Biochemist: The target is the ribonuclease VapC from Hyphomicrobiales: MIILDTNVLSEIMRPAADRSTVVYGWLRSQDPANLMTTSISVAEIAVGVHKMPIGRRRRDLEDGARRLFTTLFVDRILPFDVLAAEHFGPLLAERRQKGRHFHTFDFQILAIAASRRYAIATRNMGDFDDVGVKLINPWNHPAP

The starting nanobody, numbered sequentially, is: EVQLVESGGGLVQAGGSLRLSCVASGIKLEDHPNAWYRQPPGNERDWVATIFDFFIWDADSVKGRFTVSRDNAKNTLYLQMNSLEPEDTATYYCWDGGHKIWGQGTLVTVSS

The two are predicted to dock like this:
């Protein structure tokens, strides 16, 4: 089971002309039943959409996100639940002890992944490393 | 009652082609992701291909040889299998992601 970070989801929702061929190729080779996302990524995408000016591009992105979450990812959007919350504190404390910066949303996603023993697919490997969660960078995945 | 019924399996020589069909009743396939899986003799069930909307996902082992498609008017999922290899020998199952149900399977045997 692989949790897609927000930057991977954003790549899926980009127009075809703007997509990374390496990321899309990696994504297409995965069984989509094994792909997860999180309520954190849903929130991040909603924030990004609502920062855009009202218009066709915003409507298209909003519609694409809704379709993605209500069909492909139905029952595959993991919550930041109590078990994930219990992992959050120790993970954050360990990161701070190592003198490394963090972003709250990233560590919430990391806590969800740790609580489920799932991997994370992300562009931002450095934001999640050092914590015993398997990381996959689709941008660096070998092309066929 | 919700049901998926696969057909089109059989014996074929290596290099040959088959087309599998999966007819759905009691649901609309177009509303959810639909997939083919296969179980080789004595092995676990492996993912083959998924179709949702106009997006297609396919396993590297079948890429370029197998094509998943759907006819929404006939409520039928297809798998076109070309350049068949003995390693493609398996029971092929249709799956609907909305109701999370399986068909009964159709056996494909590829002889050398």
């Amino acid at each position: 089971m692989i949790i897609l970070d927000t930057n991977v989801l954003s790549e899926i929702m980009r127009p075809a002309a703007d997509r990374s061929t390496v990321v899309y190729g990696w994504l297409r080779s995965q069984d989509p039943a094994n792909l997860m996302t999180t309520s954190i990524s849903v929130a991040e995408i909603a924030v990004g959409v609502h920062k855009m000016p009202i218009g066709r591009r915003r409507r298209d992105l909003e519609d694409g996100a809704r379709r993605l979450f209500t069909t492909l990812f139905v029952d595959r959007i993991l919550p930041f639940d109590v078990l994930a919350a219990e992992h959050f504190g120790p993970l954050l404390a360990e990161r701070r002890q190592k003198g490394r910066h963090f972003h709250t949303f990233d560590f919430q996603i990391l806590a969800i992944a740790a609580s489920r023993r799932y991997a994370i697919a992300t562009r931002n490997m450095g934001d999640f490393d050092d914590v015993g969660v398997k990381l996959i960078n689709p941008w660096n995945h070998p092309a066929p | 009652e919700v049901q998926l019924v696969e057909s089109g399996g059989g014996l074929v020589q290596a290099g040959g082609s088959l087309r599998l069909s999966c007819v759905a009743s009691g649901i609309k396939l177009e509303d959810h992701p639909n997939a083919w899986y296969r179980q080789p003799p004595g092995n676990e069930r492996d993912w083959v291909a998924t179709i949702f909307d106009f997006f297609i996902w396919d396993a590297d082992s079948v890429k370029g040889r197998f094509t998943v498609s759907r006819d929404n008017a006939k409520n039928t999922l297809y798998l076109q299998m070309n350049s068949l290899e003995p390693e493609d020998t398996a029971t092929y199952y249709c799956w609907d992601g909305g109701h999370k149900i399986w068909g009964q399977g159709t056996l494909v045997t590829v002889s050398s």

All structures and changes in binding here are predicted, not measured.

Does F54D, in the binder's CDR2, make the predicted association less stable?

Structural biologist: No, it becomes more stable. F54 has no lasting contact, whereas D54 forms a salt bridge with target R19, probably the source of the gain. Binder W57 also gains a hydrogen bond to the target's L27 backbone, while binder I56 loses its backbone bond to target R28. This mutant becomes the reference.

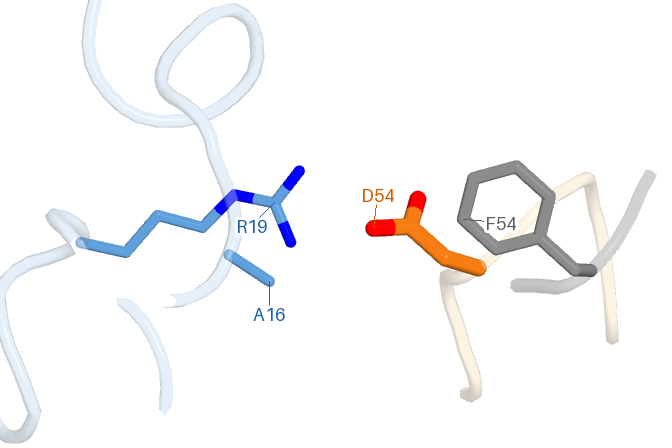
F54D near target A16 and R19, with the old side chain gray, the new one orange and target residues blue. Throughout, dashed lines are the polar contacts of just the one model drawn; some don't hold up in repeat predictions, and the text doesn't count them.

Biochemist: What consequence does W57M, also in CDR2, have for predicted binding?

Structural biologist: Binding weakens. Tryptophan lies against target R28, P32 and L72, besides bonding to L27. Methionine keeps only R28 and P32, apparently lacking the ring's breadth and hydrogen-bond donor. The hydrogen bond from binder framework residue Y37 to target D31 also disappears.

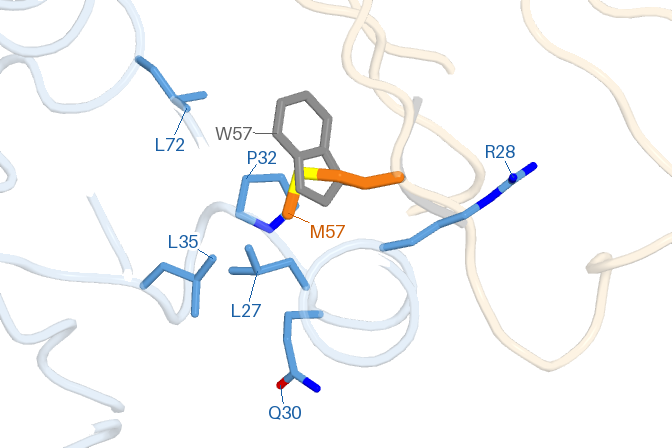
W57M among target L27, R28, Q30, P32, L35 and L72.

Biochemist: In the model, does T50S in CDR2 tighten or loosen the complex?

Structural biologist: It loosens it. Both residues rest against target P32, so the contacts don't explain the loss. Threonine's extra methyl group may give a snugger fit.

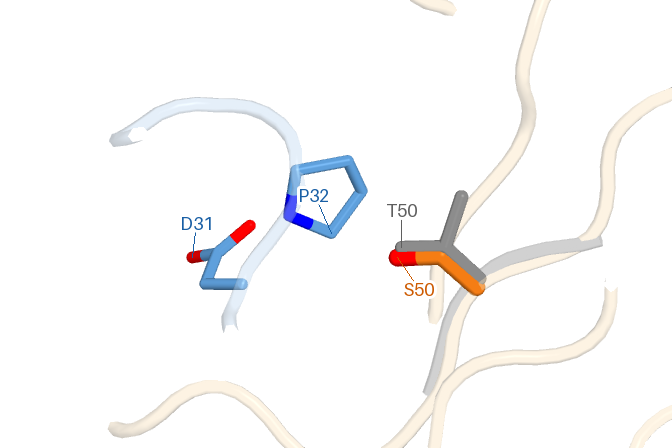
T50S beside target D31 and P32.

Biochemist: Does D58Y in CDR2 destabilize the modelled association?

Structural biologist: Yes, it is less stable. Tyrosine keeps the backbone-to-backbone hydrogen bond with target R28 but cannot keep the salt bridge. Binder D54 also loses target R19, and binder D60 its hydrogen bond to target S29. Restoring I56's backbone bond and moving binder K63 away from the similarly charged R28 evidently don't compensate.

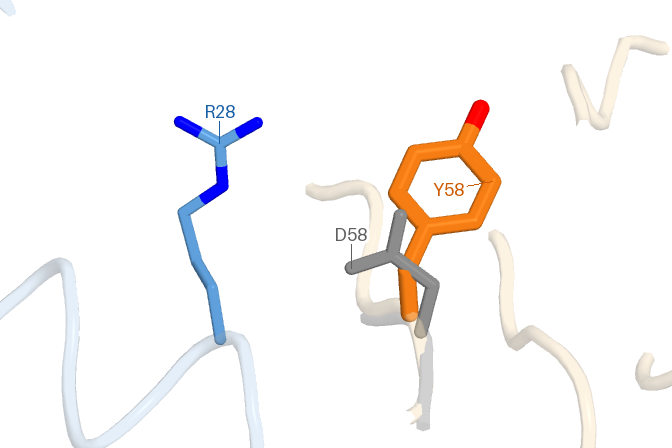
D58Y beside target R28.

Biochemist: What does F55W in CDR2 do to predicted binding?

Structural biologist: It stays about the same. Phenylalanine already nestles against target I12, R19 and Y24. Tryptophan adds contact with L27 and a hydrogen bond to the I12 backbone, without clear benefit. Either ring seems to serve, and F55 stays.

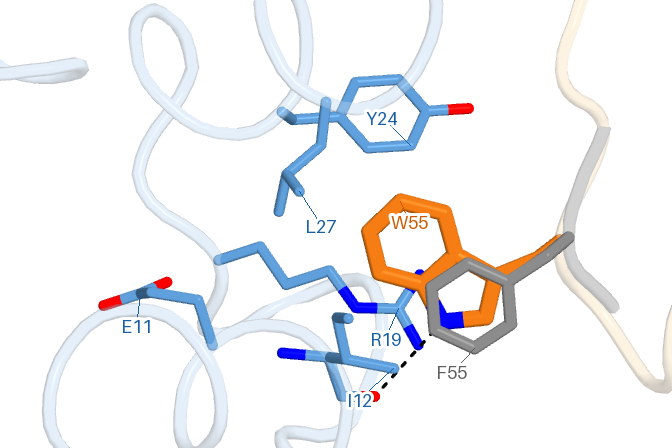
F55W among target E11, I12, R19, Y24 and L27.

Biochemist: Is the modelled complex tighter or looser with D53N in CDR2?

Structural biologist: Looser. Aspartate lies against target R67 and forms a salt bridge with it, while neutral asparagine only grazes it. Binder F55 and D58 gain some packing, and Y37 loses its hydrogen bond. Since the two side chains are similar in shape, charge is probably what matters.

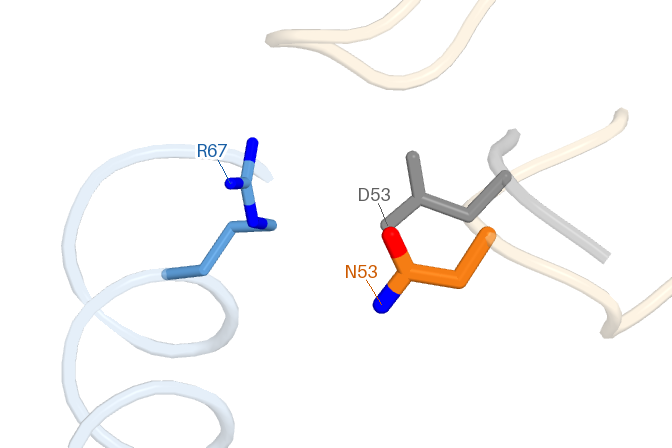
D53N beside target R67.

Biochemist: Does F52A in CDR2 make the computed association less stable?

Structural biologist: Yes, much less. The ring covers target R67, T71 and L72, and alanine holds none of them. Binder D54 also loses its salt bridge, and F55 its contacts with target R19 and Y24, suggesting that F52 helps position the loop.

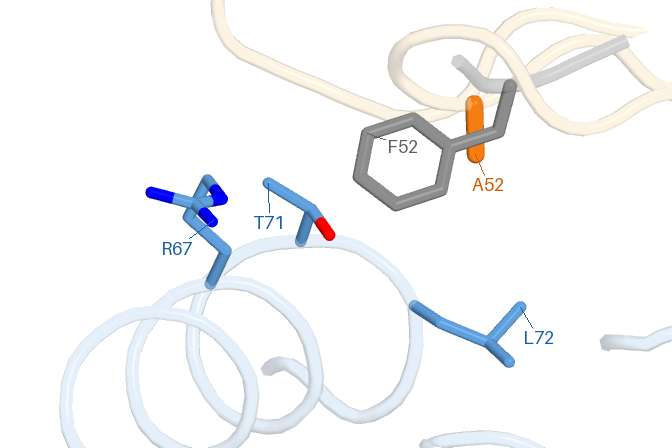
F52A facing target R67, T71 and L72.

Biochemist: How does I56L in CDR2 affect predicted binding?

Structural biologist: It is essentially unchanged. Both side chains just brush target Y24 and R28, as might be expected of similarly sized hydrophobic residues. The reference keeps isoleucine.

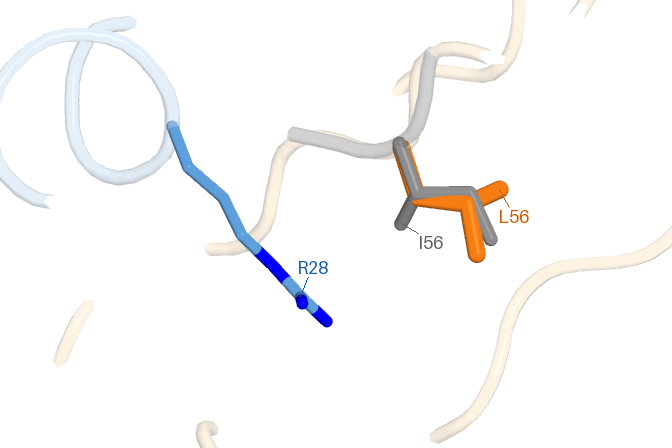
I56L near target R28.

Biochemist: Does W57Q tighten or loosen the modelled complex?

Structural biologist: It loosens it greatly. No reliable bound arrangement emerges, so I can't describe glutamine's contacts. A smaller, polar side chain presumably cannot replace the ring against target R28, P32 and L72.

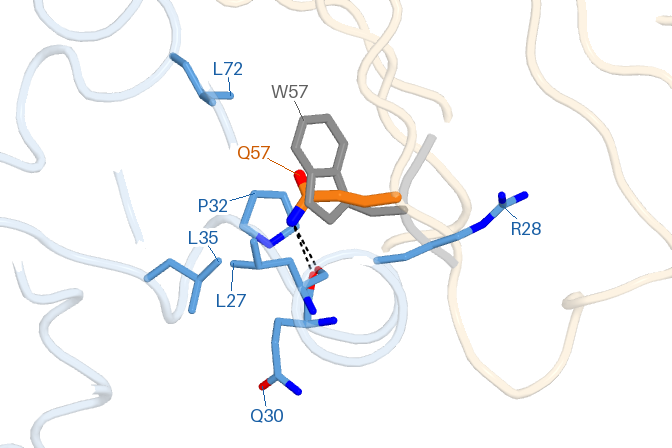
W57Q with target L27, R28, Q30, P32, L35 and L72.

Biochemist: Is the predicted association less stable with T50E?

Structural biologist: Yes, far less. Glutamate still touches target P32, but the framework suffers: Y37 loses its hydrogen bond, and binder W47 loses target S29 and Q30. New contacts from binder D54, F55 and I56 don't make up for it. The longer, charged side chain may push the framework away.

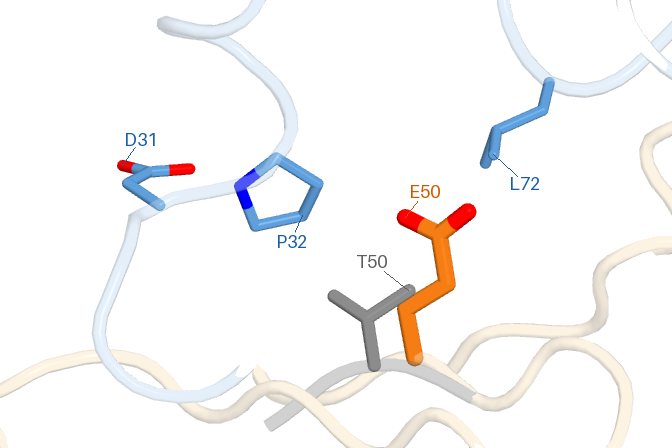
T50E near target D31, P32 and L72.

Biochemist: What follows for predicted binding from T50N?

Structural biologist: It becomes much weaker. The model cannot place this mutant with confidence, so no contacts explain the result. Even a modestly larger, neutral residue may fit poorly against target P32.

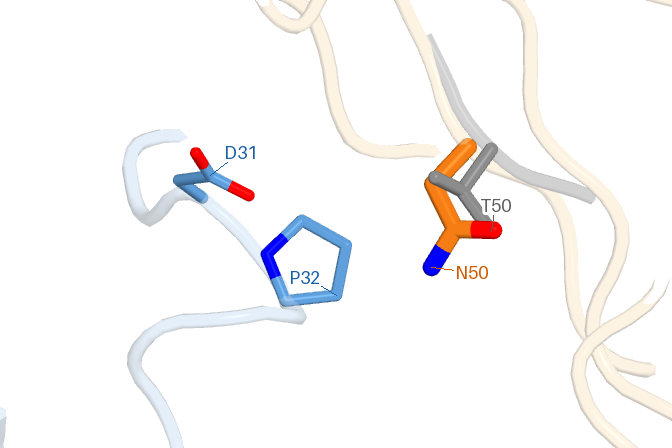
T50N with target D31 and P32.

Biochemist: Does the computed complex tighten or loosen with D58G?

Structural biologist: It loosens. As with tyrosine, the backbone bond to target R28 survives, while the salt bridge and D60's bond to target S29 go. A large replacement and a tiny one both losing ground points to the missing negative charge.

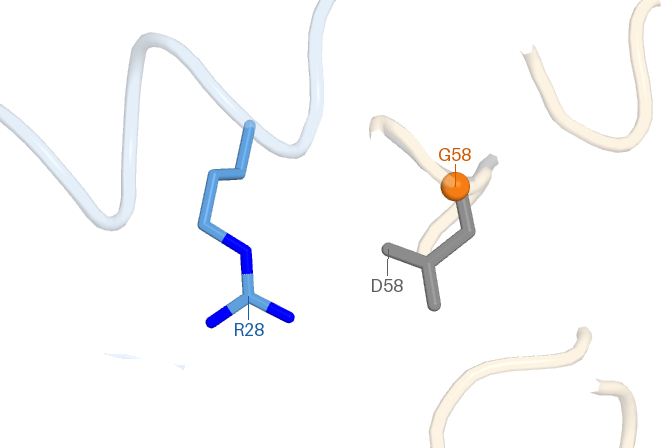
D58G beside target R28.

Biochemist: Does T50I reduce the predicted stability of the association?

Structural biologist: Yes, sharply. Isoleucine stays on target P32, yet produces the same CDR2 gains and the same Y37 and W47 losses as glutamate. With serine also worse, the site seems to need threonine's particular size and shape.

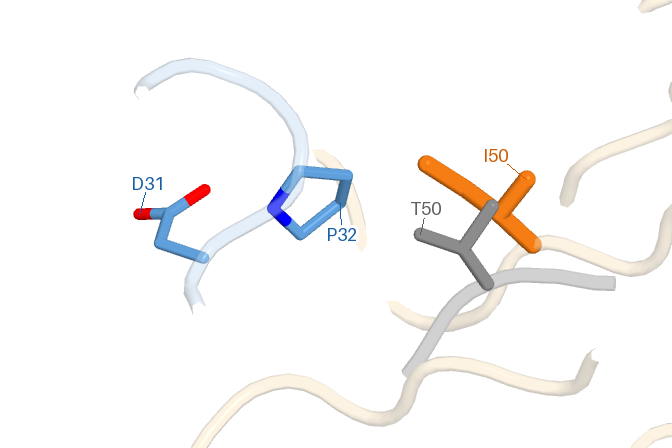
T50I beside target D31 and P32.

Biochemist: What consequence does I56K have for modelled binding?

Structural biologist: Binding becomes much weaker. Lysine, like isoleucine, hardly reaches target Y24 and R28. Binder F55 gains target L27, but Y37 loses its hydrogen bond, W47 loses target S29, and F52 loses target T71. A positive charge near R28 may be unwelcome, though the local contacts explain little.

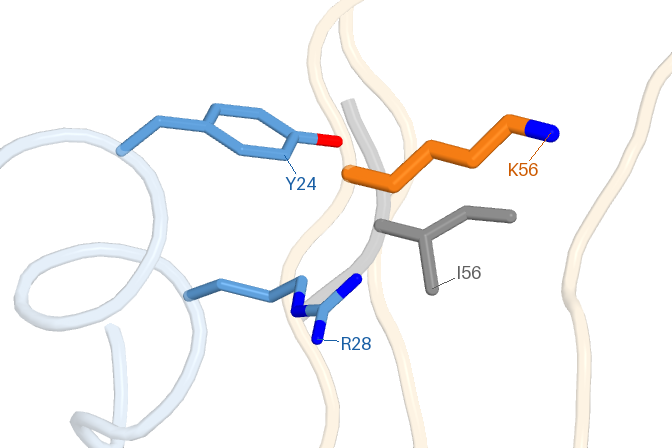
I56K near target Y24 and R28.

Biochemist: In the model, does I56W tighten or loosen the complex?

Structural biologist: It loosens it considerably. Tryptophan makes more contact than isoleucine, leaning on target R28 and bonding to it through the backbone, but the changes elsewhere match lysine's. Charge therefore can't be the whole story; longer side chains here may shift the binder's seating.

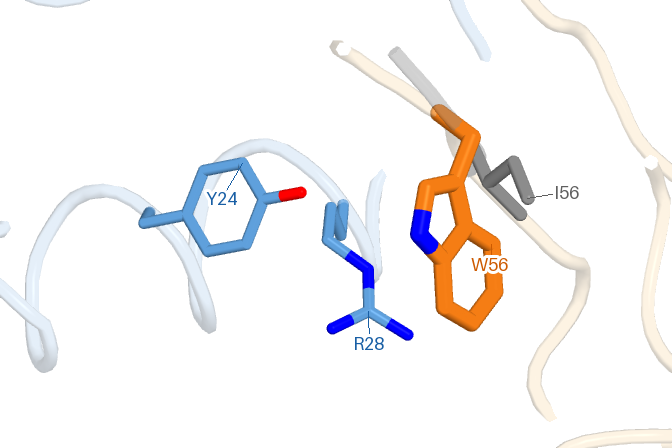
I56W near target Y24 and R28.

Biochemist: Does W57L make the predicted association less stable?

Structural biologist: Yes, by a wide margin. Of tryptophan's target partners, leucine keeps only P32. Binder Y37 and D60 lose their hydrogen bonds, although the binder's own D31 gains a backbone bond to target R67 and F55 reaches target L27. Hydrophobicity alone appears insufficient.

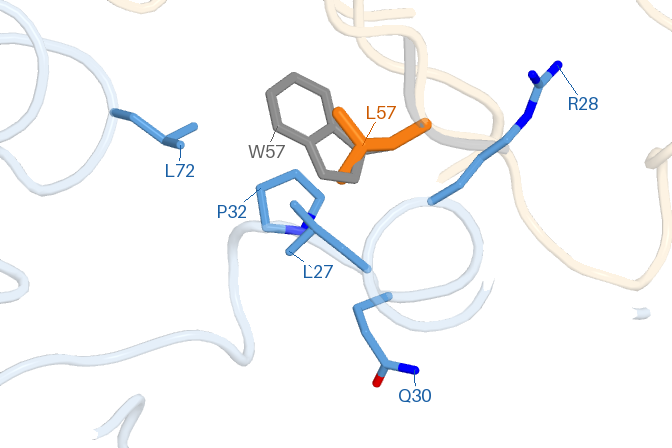
W57L among target L27, R28, Q30, P32 and L72.

Biochemist: What does G98V, in CDR3, do to predicted binding?

Structural biologist: It strengthens it. Glycine makes no consistent contact, whereas valine sits against target T71, which binder F52 gives up. Binder F55 also gains packing against target L27, and D58 against target R28. Valine plausibly fills a gap and helps CDR2 settle. This mutant becomes the reference.

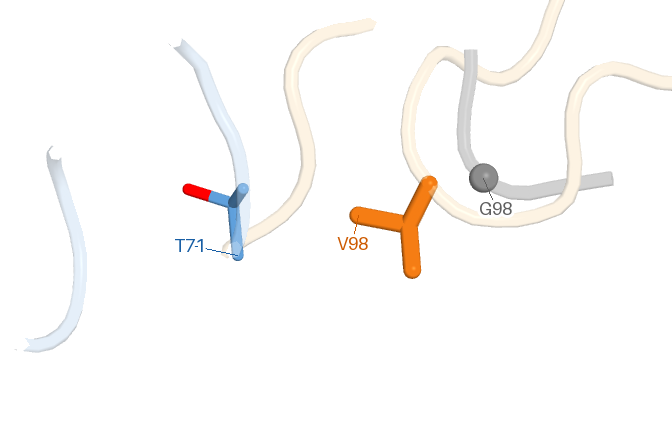
G98V beside target T71.

Biochemist: From that reference, does V98A tighten or loosen the modelled complex?

Structural biologist: It loosens it. Alanine loses target T71, F52 returns to it, and the added F55 and D58 packing vanishes. That reversal suggests a single methyl is too short, so valine stays.

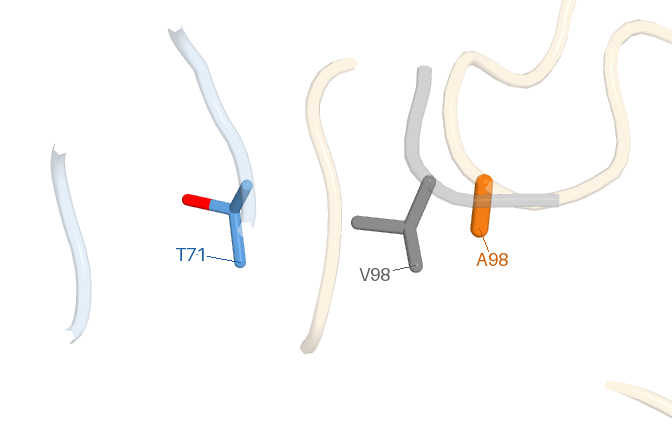
V98A near target T71.

Biochemist: Which design is best overall?

Structural biologist: The one carrying F54D and G98V, predicted to bind far better than the start, with a confidently modelled interface: EVQLVESGGGLVQAGGSLRLSCVASGIKLEDHPNAWYRQPPGNERDWVATIFDDFIWDADSVKGRFTVSRDNAKNTLYLQMNSLEPEDTATYYCWDGVHKIWGQGTLVTVSS

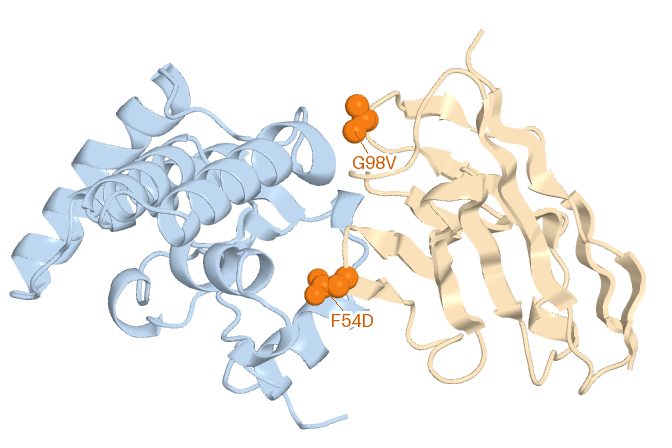
The final complex, with the target pale blue, the binder pale orange and the side chains changed from the start as orange spheres.

Biochemist: What does this target want from a binder?

Structural biologist: The predictions favor an aromatic core with acidic residues around it. Binder F52 covers target R67, L68 and L72, W57 spans target I12, L27, R28, P32 and L35, and position 55 takes phenylalanine or tryptophan. Aspartates at binder 53, 54 and 58 pair with target R67, R19 and R28, respectively. Threonine suits position 50 against target P32, and valine suits 98 against target T71.

Binder Y37 and W47 hold the target's S29–P32 stretch, and binder K100 pairs with target D75, though none of these three was varied.

The predictions argue against removing those negative charges, shrinking 52, 57 or 98, replacing threonine at 50, or putting lysine or tryptophan at 56, where isoleucine or leucine serves. An added local contact seems worth little when it unsettles the rest of the interface.